The target is ArdA, an antirestriction protein from a Bacillota bacterium; the chain shown may be one domain of it.

Target sequence: MDGIDEELFIQDIEGIYDRSVNWDYMNPENLFNTLYESGVLTNDYKYKELCAFLEVKNYDDFEELVKNRGENWDDNVNLWSGFTWEDYGKEMLDCCGYNIPEHLLDFFDLERYGKYCGDYNVYECENGLIEIY

Starting binder, a 93-residue minibinder: MRPYRLEERRSPDGRRVIVDLALEVLDPGGRPLRVSVQMISRDPVTARIRAKRAVIALAAQIYERLRRRSGRSASSEEDARFLASLLEILELP

A model of the two together, with the target as the first chain:
Amino acid sequence: MDGIDEELFIQDIEGIYDRSVNWDYMNPENLFNTLYESGVLTNDYKYKELCAFLEVKNYDDFEELVKNRGENWDDNVNLWSGFTWEDYGKEMLDCCGYNIPEHLLDFFDLERYGKYCGDYNVYECENGLIEIY
Amino acid sequence: MRPYRLEERRSPDGRRVIVDLALEVLDPGGRPLRVSVQMISRDPVTARIRAKRAVIALAAQIYERLRRRSGRSASSEEDARFLASLLEILELP
Repeated sequence: MDGIDEELFIQDIEGIYDRSVNWDYMNPENLFNTLYESGVLTNDYKYKELCAFLEVKNYDDFEELVKNRGENWDDNVNLWSGFTWEDYGKEMLDCCGYNIPEHLLDFFDLERYGKYCGDYNVYECENGLIEIY
Repeated sequence: MRPYRLEERRSPDGRRVIVDLALEVLDPGGRPLRVSVQMISRDPVTARIRAKRAVIALAAQIYERLRRRSGRSASSEEDARFLASLLEILELP
């Protein structure tokens, strides 16, 4: 075991960046593990889900995610990619087994119903709706 | 030409390995983004692995912070190219 003599130095970062970030206190290994275990490096859906989560929680980056939610940030998180509130409302009707005749659906306010169903835990994001429990 | 430089050498006393890893990619706005780290370890395998992980983590964090501030979509073609560059680092021996 040789972790005792291991040292990591951030030598150079060039580009437009937020100067308020204290790079000396970052834990890159923990951040990497979070990204890797979530599958975001290899799975487009998981990457979109992470970005939507950061958007809704108003986190600036992955480091805030790790600090506040840990490596299991995606437990109880579901992205409804491309969904409108109308789409969500329809899904909730189907999920509950309600059998509304098709000719009456034109009069049903699916958007309002979707918003009602998701009032406490479903949020709008650029890529659809995200469910966070 | 690859988007990275990886150099490995021994410390002056010969007891440790020093790995320098630099990644050059485009940020969300198409401008240069460079991240360079140095990892020192007694074990050359550990030095390489941890340098790779550090560069990936730091580059991803900076890229996402820049993307968030610009208001750009997470699903853009530029994001896909960035992730591909990180995977290239991850797949290094």

The site combines an exposed target strand, E7 to I13, with a helical surface that includes L31, F32 and Y47, bordered by acidic loops. The binder pairs its third strand with the target strand and lays its first helix across the adjoining surface, with its second helix alongside. Every structure and binding outcome here is a computer prediction, not a measurement. Substitutions are always in the binder, and each variant is built on and compared with the baseline, the best design so far.

L23I+S36D+L66R is a predicted gain for binding. Position 23, in the second strand, has no lasting target contact either way. In the third strand, D36 keeps the serine's hydrogen bonds to target Q11 and D12 and adds packing against Q11. In the first helix, R66 gives up the leucine's contact with target I16 and only grazes E14. Binder R50 gains a salt bridge to target E29 as R53 loses one. No single substitution can be credited, and all three enter the baseline.

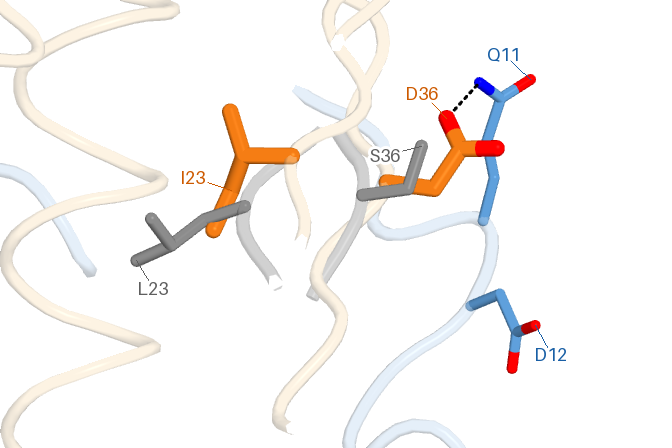
S36D and L23I with target Q11 and D12, showing old side chains in gray, new ones in orange and target residues in blue. The close-ups each come from a single predicted structure, whose polar contacts are dashed; the text goes by what most predictions agree on, which may be fewer bonds.

A60F+S75T, applied to this binder, yields a much looser predicted binder. A60, in the first helix, touches target F62, while loop residue S75 lies against target K48 and hydrogen-bonds to N127. Both substitutions add bulk, but the model cannot place the variant reliably, so the cause is unresolved.

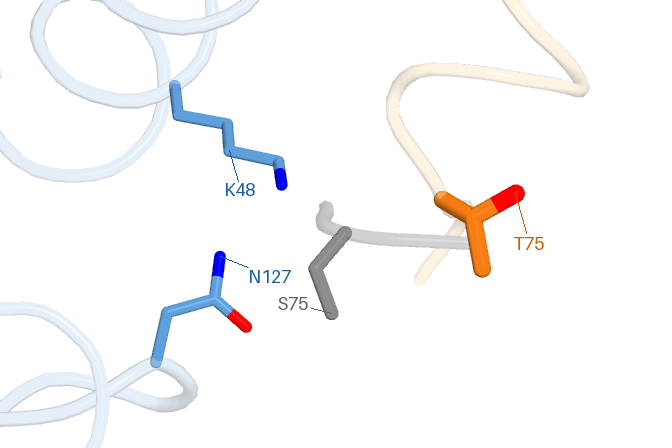
S75T with target K48 and N127.

When A84G+L87Y is introduced, predicted binding declines sharply, leaving no dependable complex. Both positions are in the second helix, where A84 grazes target L41 and L87 rests against Y36 and L41. Glycine may destabilize the helix, or tyrosine may crowd the contact.

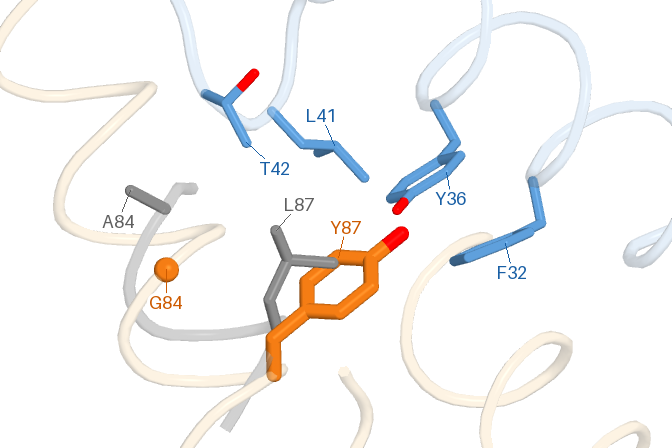
L87Y and A84G, overlaid on the earlier pose, with target F32, Y36, L41 and T42.

A57M+E64M is a large predicted loss, again without a trustworthy pose. In the first helix, A57 nestles among target P28, L31 and F32, and E64 lies against L54 and F62. An alanine so enclosed may leave little room for methionine, although this pair cannot separate the two effects.

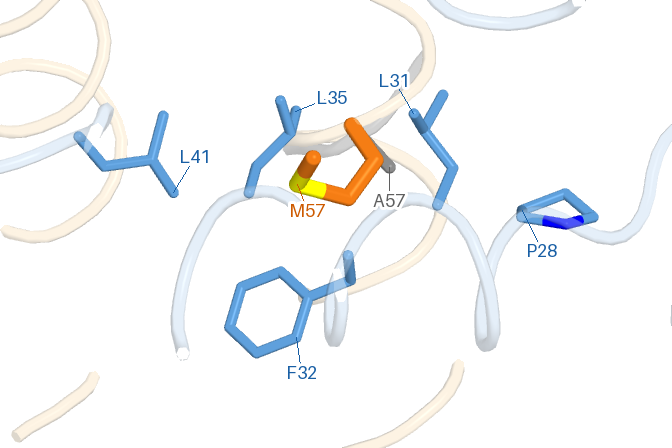
A57M, overlaid on the earlier pose, with target P28, L31, F32, L35 and L41.

A60F+R68S yields a tighter predicted binder and becomes the baseline. Where alanine reached only target F62, F60 extends into a hydrophobic pocket lined by L35, V40, L41, Y47, L50 and F62. Farther along the helix, S68 loses the arginine's hydrogen bond to the backbone of target Y59. Binder E64 also moves from target L54 and F62 to hydrogen-bond with Y47. Burying the ring is a plausible benefit, but it is not isolated here. The earlier loss with A60F may therefore reflect S75T, or a need for R68S alongside it.

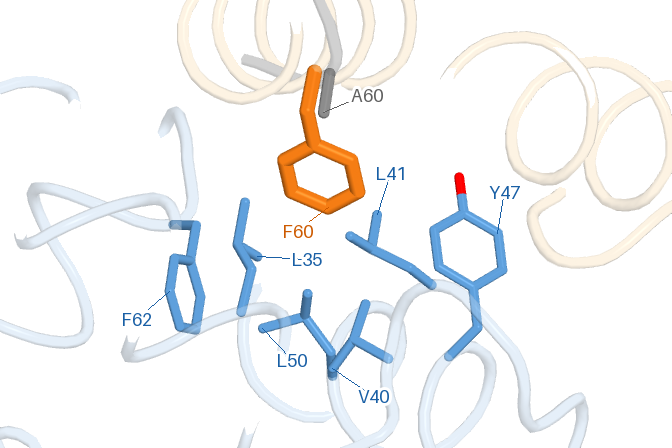
A60F with target L35, V40, L41, Y47, L50 and F62.

When F60V is introduced, predicted binding holds about steady. Valine keeps only the contact with target L35, while binder S68 gains a hydrogen bond to the backbone of target D60. Losing so much packing at little cost suggests that filling the pocket does not, by itself, explain the previous gain. The baseline keeps F60.

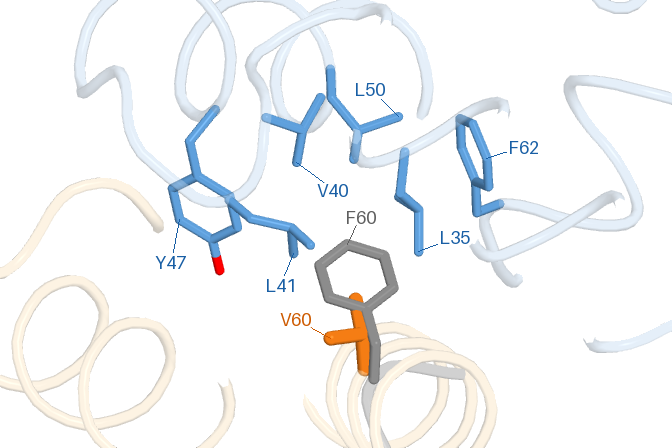
F60V with target L35, V40, L41, Y47, L50 and F62.

R34K+A54P is a heavy predicted loss, and the model finds no convincing arrangement. Binder R34 pairs with target E14 through its backbone, which lysine could also do. A54 sits in the first helix against target L8. Proline lacks the amide hydrogen a helix needs, making it the likelier culprit.

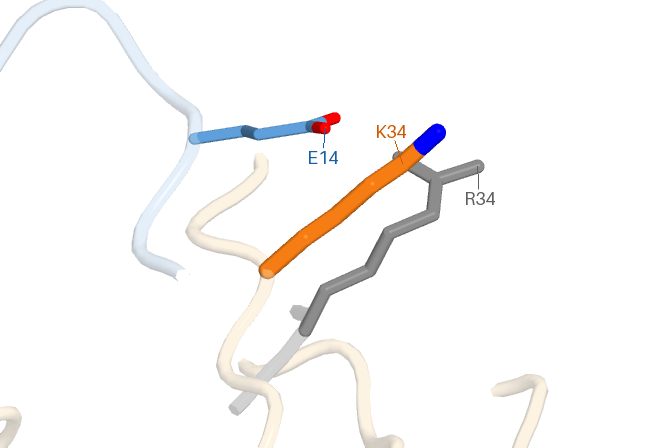
R34K with target E14.

Q38R yields a binder predicted to be roughly equivalent to the baseline. This third-strand position retains its backbone pairing with target F9 and its hydrogen bond to Q11, and adds packing on F9, while binder R42 loses some contact with target D5. Either long polar side chain seems to serve, and Q38 stays.

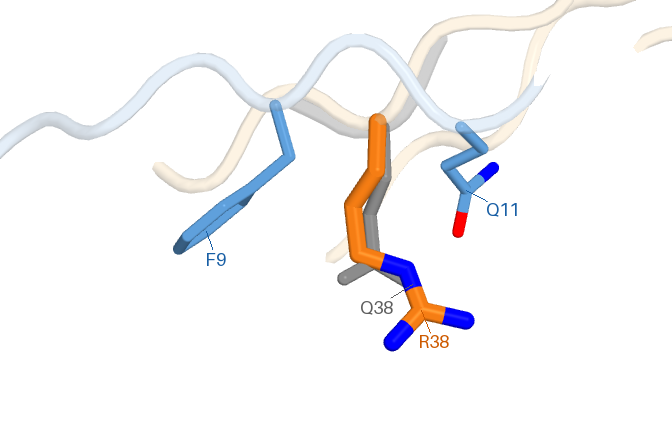
Q38R with target F9 and Q11.

When T46L+R50H+F60W is introduced, predicted binding falls steeply and no reliable pose remains. All three lie in the first helix. T46 only brushes target E6, but R50 forms salt bridges with E6 and E29, which the shorter, mostly neutral histidine is unlikely to keep. Tryptophan might also overfill the pocket around binder F60.

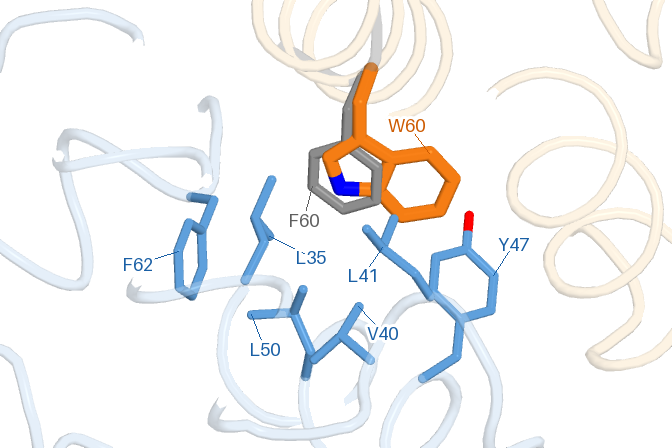
F60W, overlaid on the earlier pose, with target L35, V40, L41, Y47, L50 and F62.

S41A+R50I is a large loss for predicted binding. Alanine removes the third strand's side-chain hydrogen bond to target E6, and isoleucine removes the salt bridges to E6 and E29. The binder shifts, and D20, D36 and V37 lose hydrogen bonds to target Q11. Both variants lacking R50 fare badly, which suggests that its charge helps anchor the binder, though neither changes it alone.

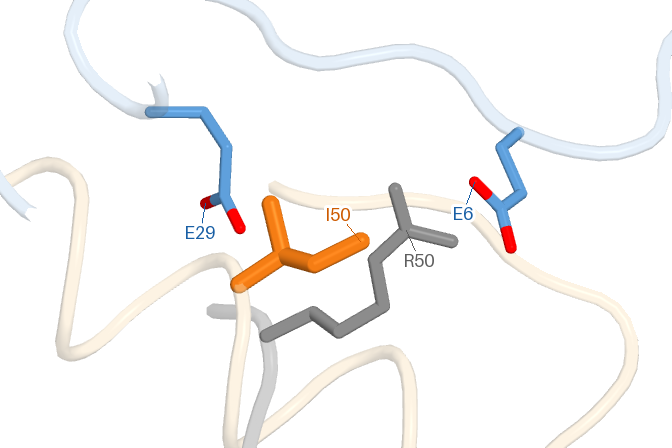
R50I with target E6 and E29.

R31Y+V35A+R65M yields a far weaker predicted binder. In the third strand, position 31 stays clear of the target and position 35 touches it only lightly. In the first helix, M65 trades the arginine's salt bridge with target D61 for packing on I16, V21 and W23, while binder F60 loses target V40, Y47 and L50. The new hydrophobic contacts apparently do not compensate, and V35A may also weaken the binder's own fold.

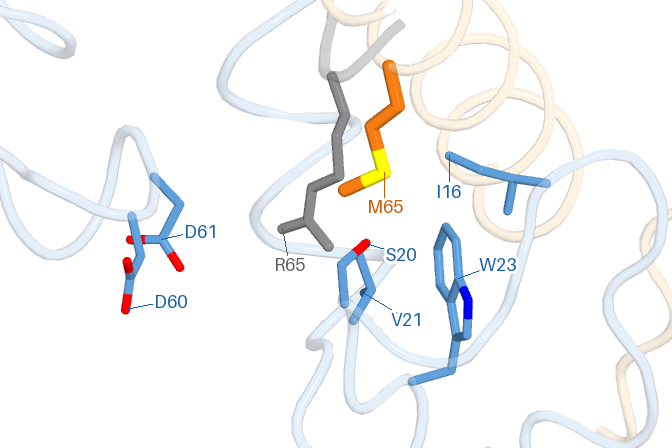
R65M with target I16, S20, V21, W23, D60 and D61.

When R67V+A74F is introduced, predicted binding drops markedly. Binder R67, in the first helix, and A74, in the following loop, both rest on target C51. Afterward, V67 just skims target Y47 and F74 has no steady partner. Hydrogen bonds from binder Q38, Q61 and E64 to target Q11, E63 and Y47 also disappear, suggesting a wider disturbance despite some new contacts.

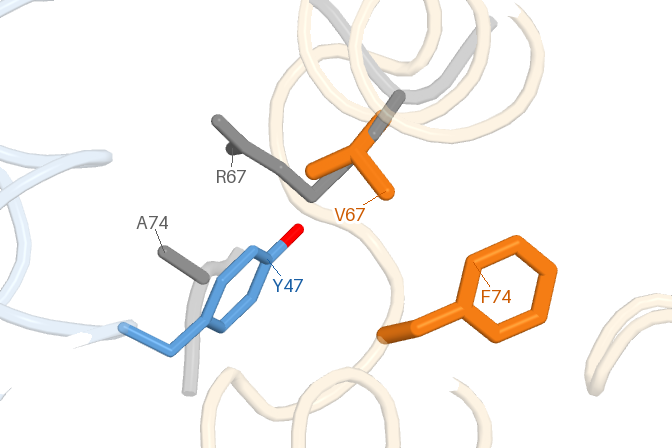
A74F and R67V near target Y47, with the old binder overlaid on the new pose.

I40K+R42Y is a major predicted loss, with no credible complex. In the third strand, I40 pairs with the backbone of target E7 and covers F9, while loop residue R42 forms a salt bridge with target D5. Lysine puts a charge where a strand-favoring hydrophobic residue was, and tyrosine cannot form the salt bridge; either could matter.

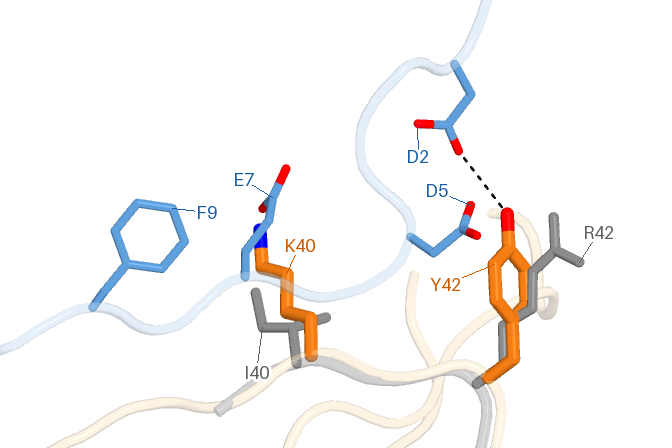
I40K and R42Y with target D2, D5, E7 and F9.

Q61L+R69K yields a much looser binder in the prediction. In the first helix, Q61 hydrogen-bonds to target D61 and E63, whereas leucine cannot and merely grazes target I16. K69 keeps its charge but not the arginine's salt bridge to target D60, and binder R65 loses its bridge to target D61. This acidic loop seems to need polar partners.

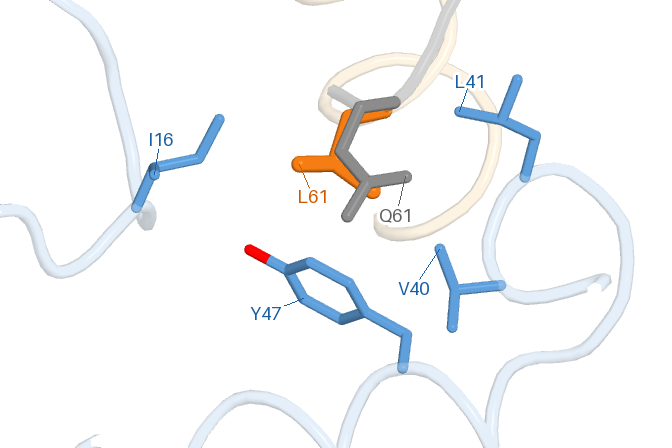
Q61L with target I16, V40, L41 and Y47, with the old binder overlaid on the new pose.

When E64M is introduced alone, predicted binding improves, and the variant becomes the baseline. Methionine gives up the hydrogen bond to target Y47 but still lies against its ring and also reaches target D61. Binder S68 gains a hydrogen bond to the backbone of target Y59, while A74 leaves target C51. Removing a negative charge near the acidic loop, while keeping a flexible side chain for packing, plausibly explains the gain. It also points to A57M in the earlier paired loss, although the baseline then differed.

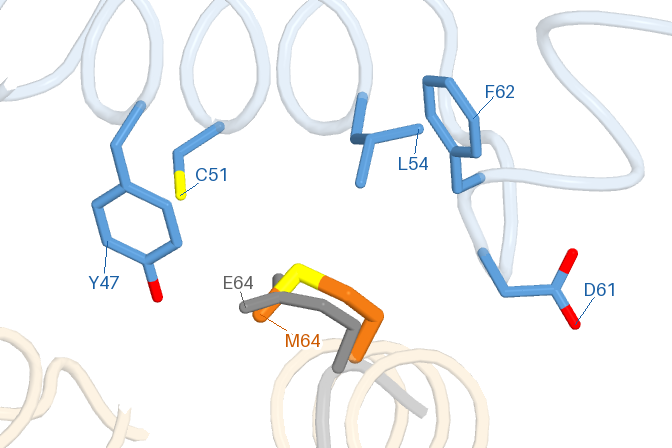
E64M with target Y47, C51, L54, D61 and F62.

L87Y is a large predicted loss for binding. Leucine rests on target L41, and with tyrosine the model cannot settle on a pose. The larger, polar-tipped ring probably fits poorly here, and could explain the earlier loss without any help from A84G.

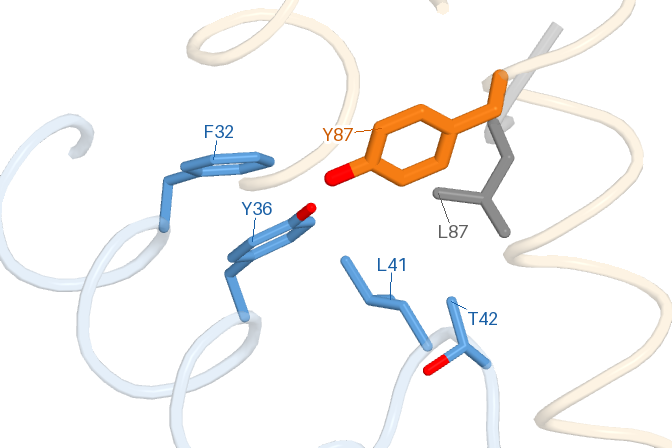
L87Y, overlaid on the earlier pose, with target F32, Y36, L41 and T42.

The best design carries L23I+S36D+L66R, A60F+R68S and E64M. It is predicted to bind far better than the starting binder, with a confidently modelled interface.

Final sequence: MRPYRLEERRSPDGRRVIVDLAIEVLDPGGRPLRVDVQMISRDPVTARIRAKRAVIALAFQIYMRRRSRSGRSASSEEDARFLASLLEILELP

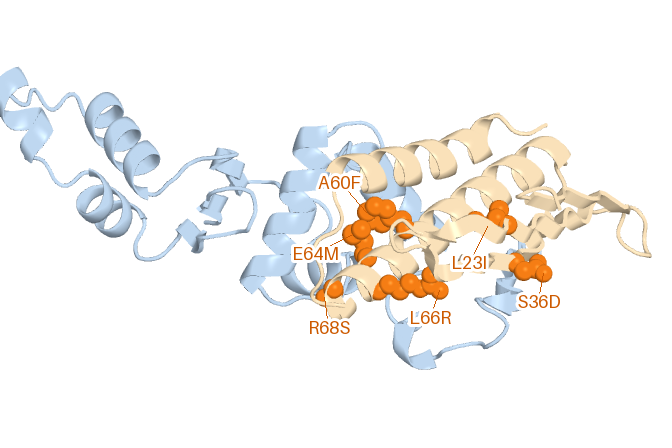
The final complex, with the target pale blue, the binder pale orange and side chains that differ from the start as orange spheres.

The predictions favor a binder whose strand, at positions 34 to 40, pairs with target E7 to E14, with glutamine or arginine at 38 beside target Q11. Along the first helix, they favor small residues at 54 and 57 against target L8, P28, L31 and F32, a hydrophobic residue at 60, where phenylalanine and valine perform similarly, and methionine over glutamate at 64 beside target Y47. In the second helix, leucine at 87 suits target L41.

Around this core, the favored designs meet the target's acids with positive or hydrogen-bonding side chains: binder R42 with D5, S41 with E6, R50 with E6 and E29, Q61 with D61 and E63, R65 with D61, and R69 with D60. The clearest thing to avoid is tyrosine at 87. On less direct evidence, from combined substitutions, the predictions also disfavor proline in the first helix, extra bulk at 57, and exchanging those polar anchors for hydrophobic residues.